# Mutating a nanobody against an mRNA interferase

The starting design was a 126-residue nanobody (VHH) that sat against its target, an mRNA interferase, through CDR1 and CDR3. All structures and outcomes here were computed by structure prediction, and no binding was measured.

Target sequence: MIGEYKRYDVVLIDFGENTIGSEQDGIRPAIIIQNDKGNIFSSTTIAMPITSNIKHLNQPTHALLKKSKENGLPYNSMILAECLRQVSEKRIIKKMGAIKNKEMREKIKEIYLANFEG

Starting nanobody: QVQLVESGGGLVQAGGSLRLSCAVSGRIYSGDVLGWFRQAPGKEREFVAGILVSDGTTYVADSAKGRFTISRDNAKNSVYLQMDSLKPEDTALYYCAATLLEPGHSPDFENYVAYWGQGTQVTVSS

This is the structural model for those sequences.
């Protein structure tokens, strides 16, 4: 449903099997990063994948995301800003939680900008 | 879309056996775990057993080890839970589930379940 998901929601997404190169596939947790005006007016959104395989944490597009009841993650994880992807809202299986912590939200902006600024 | 349909539940005496079946339709990825959770009245839903699609690795909760066996029939796209030596505390609604598995972890986290069946009741009488 359009507008059901908000920026900073942690969701479970079915990315499908269609892998070209290093694209993310299968079912994976992710963070909605599209602004909420975009989420209201579009049946697609933008998400950053999350992995519990914490490698290369010093890379400027990566950020540690500690597990919490609020975000719904079972393991400390890493956000992959360089792997952001537009997805249909129909690929979103469920909301797992949300990121409410202001410092973590600022870090998400930081890794997004790092990917843009290079 | 994935649909999971359970069958095989029922009433059985303690010490008896039941076999639960789950018919799976739709796309299942090699990295997925197919398996079972259960929920007893007044309790949280808990993991029972799972099987990794890619290589058949099985995961069995401590409460079920030695008594429950999970298996998969790829040709029929079905998953089975053979439950032996049943106890009254096994009484629960049993759900088939398709779960994301993170490498190095167990598939026992409910929030990583992508798809649920509707559940089948197992009642073990003393």
């Amino acid at each position: 449903m359009i507008g059901e998901y908000k920026r900073y929601d942690v969701v479970l997404i079915d990315f499908g099997e269609n892998t070209i190169g290093s694209e993310q596939d299968g079912i994976r947790p992710a963070i909605i990063i599209q602004n909420d005006k975009g989420n209201i007016f579009s049946s697609t959104t933008i998400a950053m994948p999350i992995t519990s395989n914490i490698k290369h944490l010093n890379q400027p597009t990566h950020a540690l995301l500690k597990k919490s009841k609020e975000n719904g993650l079972p393991y400390n994880s890493m956000i992959l800003a360089e792997c952001l992807r537009q997805v249909s809202e129909k690929r979103i299986i469920k909301k797992m939680g949300a990121i409410k912590n202001k410092e973590m939200r600022e870090k998400i902006k930081e890794i997004y900008l790092a990917n843009f600024e290079g | 879309q994935v649909q999971l349909v359970e069958s095989g539940g029922g009433l059985v005496q303690a010490g008896g056996s039941l076999r639960l079946s789950c018919a799976v339709s739709g796309r299942i990825y090699s990295g997925d775990v197919l398996g079972w959770f259960r929920q007893a009245p007044g309790k949280e839903r808990e993991f029972v057993a799972g099987i990794l699609v890619s290589d058949g690795t099985t995961y069995v909760a401590d409460s079920a080890k030695g008594r429950f066996t999970i298996s998969r029939d790829n040709a029929k796209n079905s998953v089975y839970l053979q439950m032996d030596s049943l106890k009254p505390e096994d009484t629960a609604l049993y759900y088939c589930a398709a779960t994301l598995l993170e490498p190095g972890h167990s598939p026992d986290f409910e929030n990583y379940v992508a798809y649920w069946g509707q559940g089948t009741q197992v009642t073990v009488s003393s």

Numbering is sequential along each chain, rather than by an antibody scheme. Residues belong to the binder unless identified as the target's.

In CDR1, Y29 hydrogen-bonded to target D14 and lay across target G16, E17, G26 and I27. In CDR3, E102 hydrogen-bonded to target S52, while H105, S106, F109 and Y112 gathered around the target loop carrying P74 and Y75. The backbones of E110, N111 and V113 hydrogen-bonded to K94, on a target strand.

## Trial 1

S106->V/F109->W/E110->Q/N111->I gave a much poorer predicted binder than the starting design. The variant could not be placed reliably, so its contacts are unknown. Isoleucine cannot make the side-chain hydrogen bonds that N111 had formed with target G72, K94 and M96, although any of the mutations could have contributed.

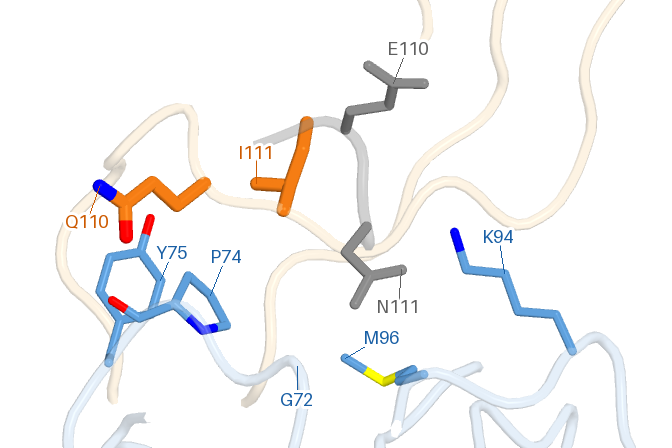
N111->I/E110->Q, overlaid on the starting pose near target G72, K94 and M96, with old side chains gray, new ones orange and target residues blue. The close-ups each come from a single predicted structure, whose polar contacts are dashed; the discussion ignores those that don't recur across predictions.

## Trial 2

F109->L/Y112->F/Y115->L, also made from the starting design, was predicted to weaken binding greatly. No trustworthy pose emerged. F109 had rested on target L73 and P74, and Y112 on target P29, P74, Y75 and M96, so trimming several aromatic side chains at once may have undermined the packing of CDR3.

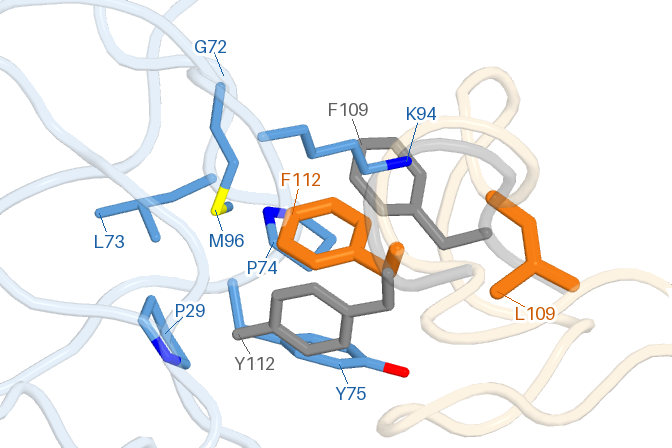
Y112->F/F109->L near target P29, L73, P74, Y75 and M96.

## Trial 3

Y29->R/D32->L/L101->N/F109->N produced a better predicted binder, which became the running best. R29 replaced the tyrosine's hydrogen bond with salt bridges to target D14 and E17, and L32 packed against target I27, which the aspartate had only grazed. A cation beside acidic residues and a leucine beside an isoleucine plausibly explain the gain, though neither was tested alone. N101 made no lasting contact, N109 retained target P74 but lost L73, and N111 gave up some hydrogen bonding.

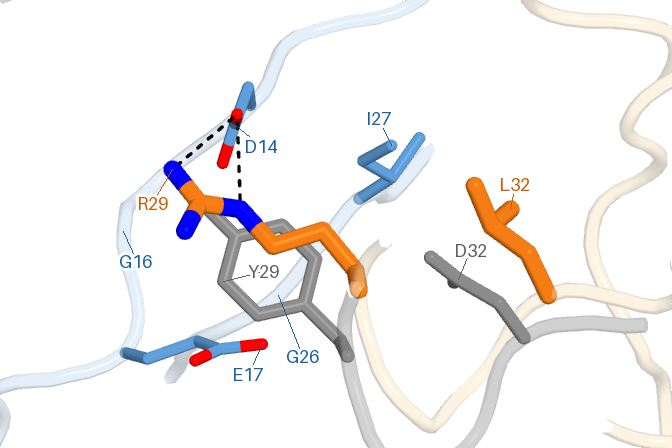
Y29->R/D32->L near target D14, E17 and I27.

## Trial 4

The predicted effect of G31->N was positive, and it was carried forward. Whereas glycine had made no stable contact, asparagine lay against target G26 and hydrogen-bonded to the backbone of target I27. A short amide is well suited to pairing with an exposed main chain. Nearby, S30 gained a backbone hydrogen bond to target E17, while L100 loosened from target I27.

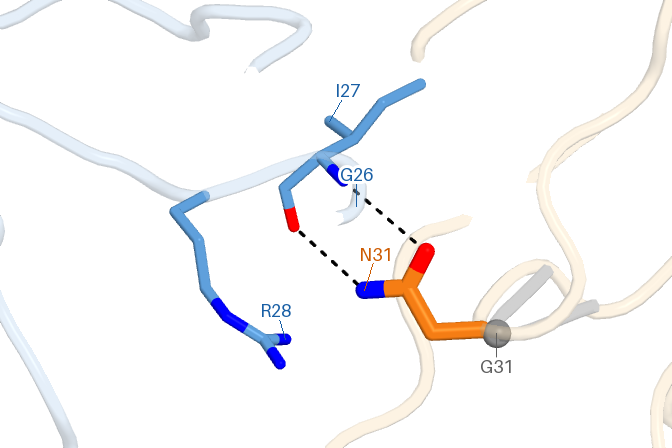
G31->N beside target G26, I27 and R28.

## Trial 5

With S30->E/N31->G/D108->S, the design was expected to be a weaker binder than the running best. Restoring glycine removed the contacts with target G26 and I27, consistent with trial 4. E30 lost the backbone hydrogen bond to target E17, perhaps through charge repulsion or the loss of N31. Position 108 contributed little contact in either form.

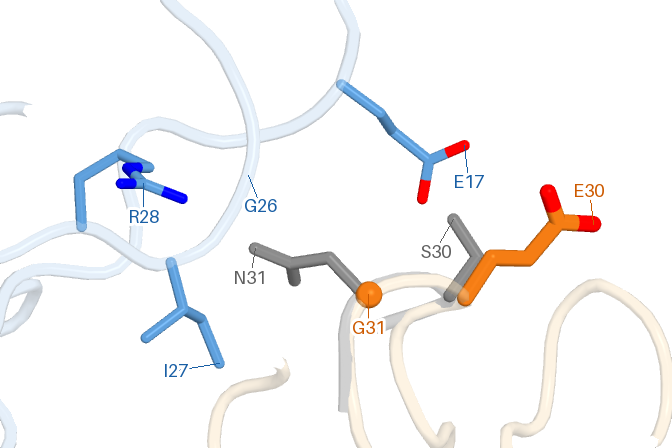
N31->G/S30->E near target E17, G26 and I27.

## Trial 6

R29->L/L100->H/Y115->T was predicted to weaken binding. Leucine kept some packing but could not form the salt bridges to target D14 and E17, and T115 lost the tyrosine's contacts with target I27 and I93. New interactions, including a hydrogen bond from H100 to the backbone of target I27 and a salt bridge from binder R27 to target D14, apparently did not compensate.

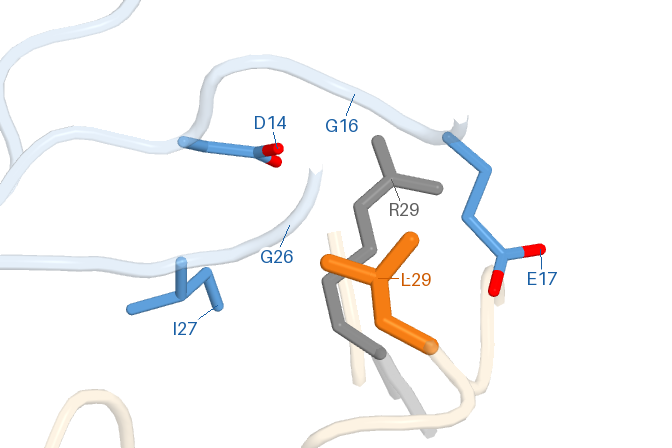
R29->L near target D14, E17 and I27.

## Trial 7

R29->Y/S106->G/N109->H yielded a poorer predicted binder. G106 preserved the backbone hydrogen bond to target Y75, and H109 reached both P74 and Y75 of the target. The likelier cost lay in CDR1, where tyrosine traded the salt bridges for a hydrogen bond to target D14, and S30 lost its bond to target E17.

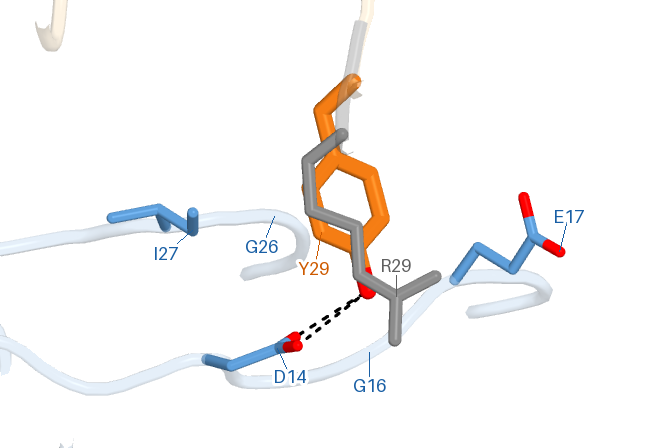
R29->Y near target D14, G16 and E17.

## Trial 8

S30->K/L100->F/N109->H was predicted to strengthen binding, and this variant became the running best. F100 spread over target I27, R28 and P29, a surface that leucine had scarcely reached. K30 kept the backbone hydrogen bond to target E17 and added packing against that acidic residue. H109 retained target P74 and gained packing and a hydrogen bond with target Y75. Each may have helped, but their shares could not be separated.

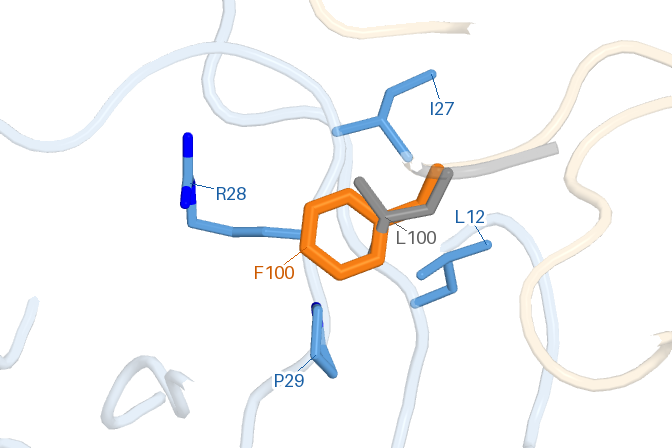
L100->F near target L12, I27, R28 and P29.

## Trial 9

The predicted effect of E110->V was neutral, and E110 was retained. Both residues hydrogen-bonded to target K94 through the backbone, which suggests that the glutamate side chain mattered little.

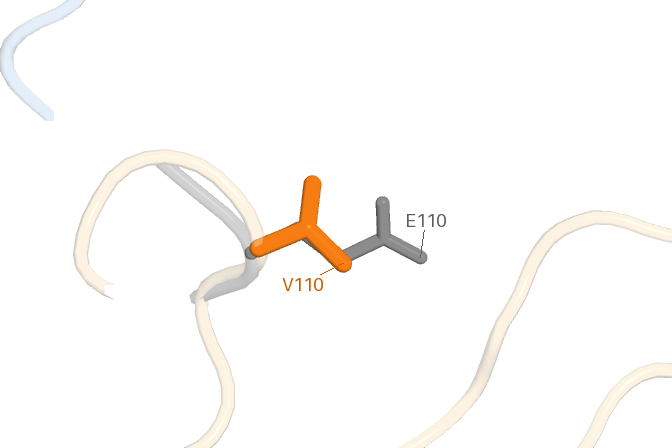
E110->V, with no target residue near enough to be drawn.

## Trial 10

E102->T had a negative predicted effect. Threonine still touched target Y75 but lost the hydrogen bond and packing with target S52. Its shorter side chain probably could not span the gap.

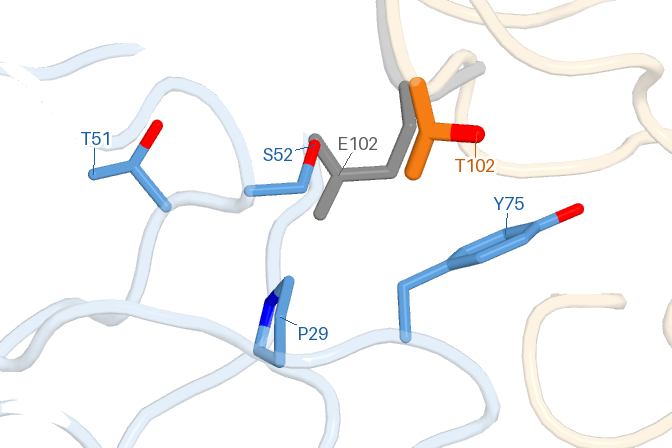
E102->T near target S52 and Y75.

## Trial 11

The variant R29->Y/F100->H/D108->Q/Y112->F was expected to be a weaker binder. Tyrosine again forfeited the salt bridge to target D14, a plausible cause. H100 covered the same target residues as phenylalanine and added a hydrogen bond, though with a smaller, more polar ring. F112 preserved the packing of Y112, and Q108 formed no persistent contact.

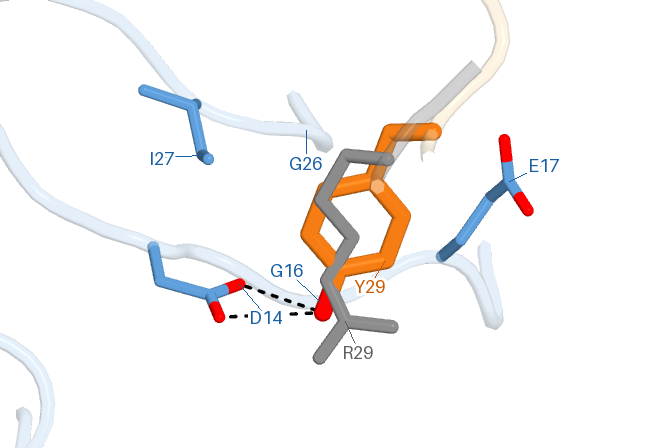
R29->Y beside target D14, E17, G26 and I27.

## Trial 12

V113->W alone gave a much poorer predicted binder. The backbone hydrogen bond to target K94 disappeared, and tryptophan merely brushed target L12 and K94. In CDR1, R29 lost packing with target D14, G26 and I27. The bulky ring may have shifted the whole interface, at a cost that new salt bridges to target E17 and R28 did not repay.

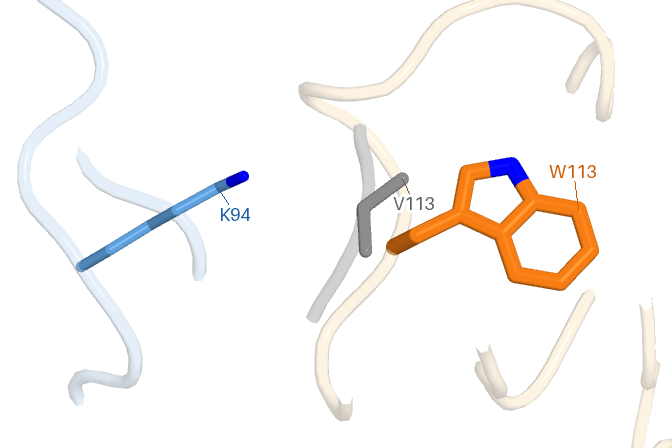
V113->W beside target K94.

## Trial 13

For N31->K/L32->F/A114->G, the predicted effect was strongly negative. K31 formed a salt bridge with target D25, but lost the bond to the backbone of target I27 and brought a positive charge close to target R28. F32 stayed against target I27. G114 shed the packing against target I27 and I93, and E110 lost its backbone bond to target K94, suggesting that both loops were disturbed.

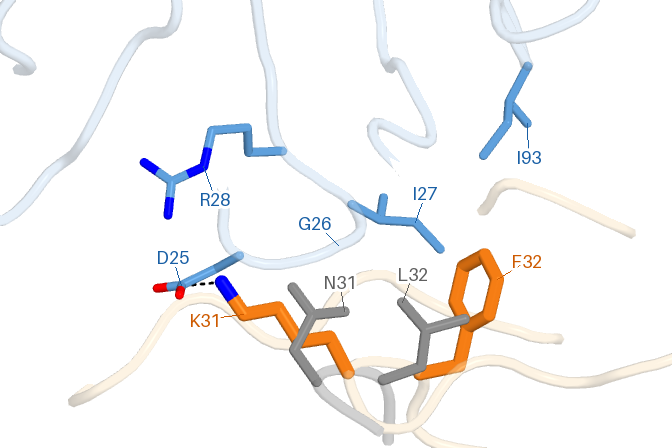
N31->K/L32->F near target D25, I27 and R28.

## Trial 14

R29->S/N31->G/F100->R/H105->R was expected to be a far weaker binder. Serine offered only a hydrogen bond to target E17 in place of a salt bridge and broad packing, and glycine gave up the contacts of N31. R100 hydrogen-bonded to the backbone of target I27 but sat near target R28, where repulsion was likely. R105 maintained contact with target Y75. Several losses probably added together.

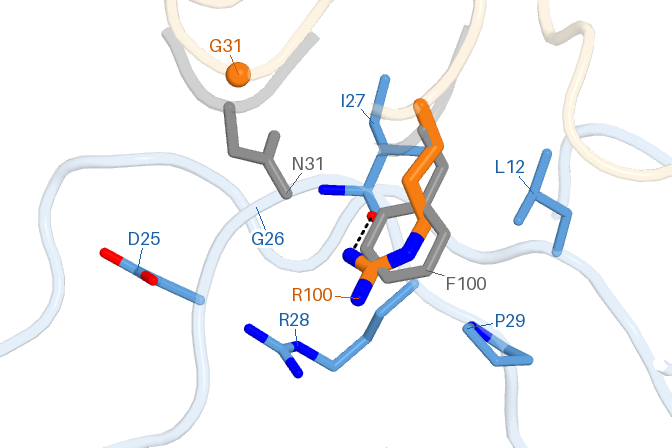
F100->R/N31->G near target G26, I27, R28 and P29.

## Trial 15

R27->H/D108->L/Y115->D was a poorer predicted binder than the running best. Binder positions 27 and 108 had little or no contact before or after, whereas D115 lost the tyrosine's packing against target I27. A short, charged side chain may suit that nonpolar neighbour poorly, although contacts around target Y75 also rearranged.

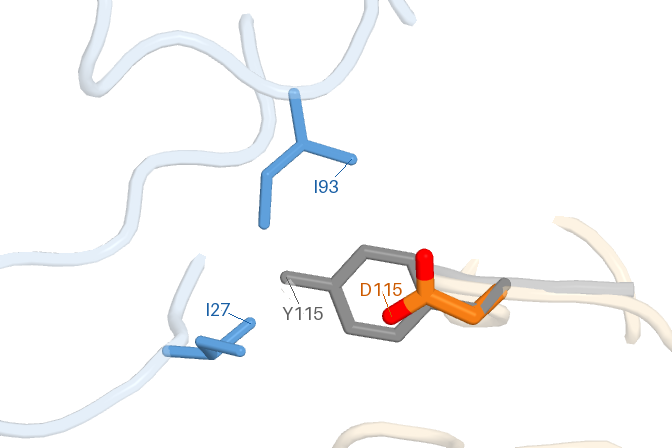
Y115->D near target I27 and I93.

## The final design

The best design overall came from trial 8 and carried Y29->R/S30->K/G31->N/D32->L/L100->F/L101->N/F109->H. It was a far better predicted binder than the starting design, with a confidently modelled interface.

Final nanobody: QVQLVESGGGLVQAGGSLRLSCAVSGRIRKNLVLGWFRQAPGKEREFVAGILVSDGTTYVADSAKGRFTISRDNAKNSVYLQMDSLKPEDTALYYCAATFNEPGHSPDHENYVAYWGQGTQVTVSS

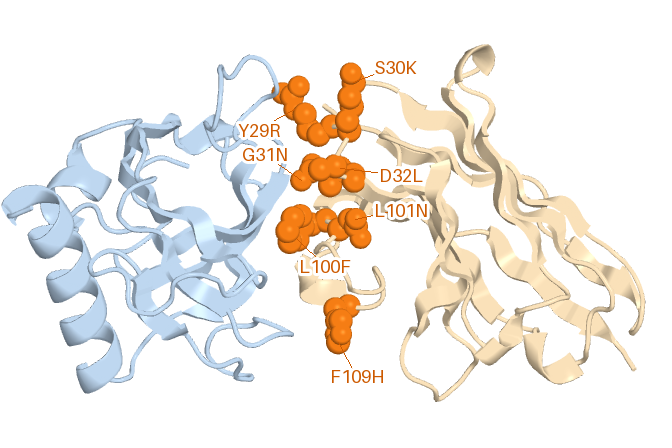
The final complex, with the target pale blue, the binder pale orange and side chains that differ from the start as orange spheres.

## What the predictions favored

In CDR1, the predictions favored arginine at position 29 facing the acidic target residues D14 and E17, with lysine beside it at 30. They also favored asparagine at 31 to bond with the backbone of target I27, and leucine at 32 to pack against that residue. Only N31 was shown to help on its own.

In CDR3, they favored phenylalanine at 100 over target I27, R28 and P29, and glutamate at 102 to reach target S52. Rings at 105, 109 and 112 surrounded target Y75, while A114 and Y115 added packing at target I27. The backbone at 110, 111 and 113 held target K94, and position 110 tolerated valine.

The predictions argued directly against tryptophan at 113 and shortening E102 to threonine. Less directly, combined mutations argued against replacing R29, placing positive charge at 31 or 100 near target R28, and stripping the packing from 114 or 115.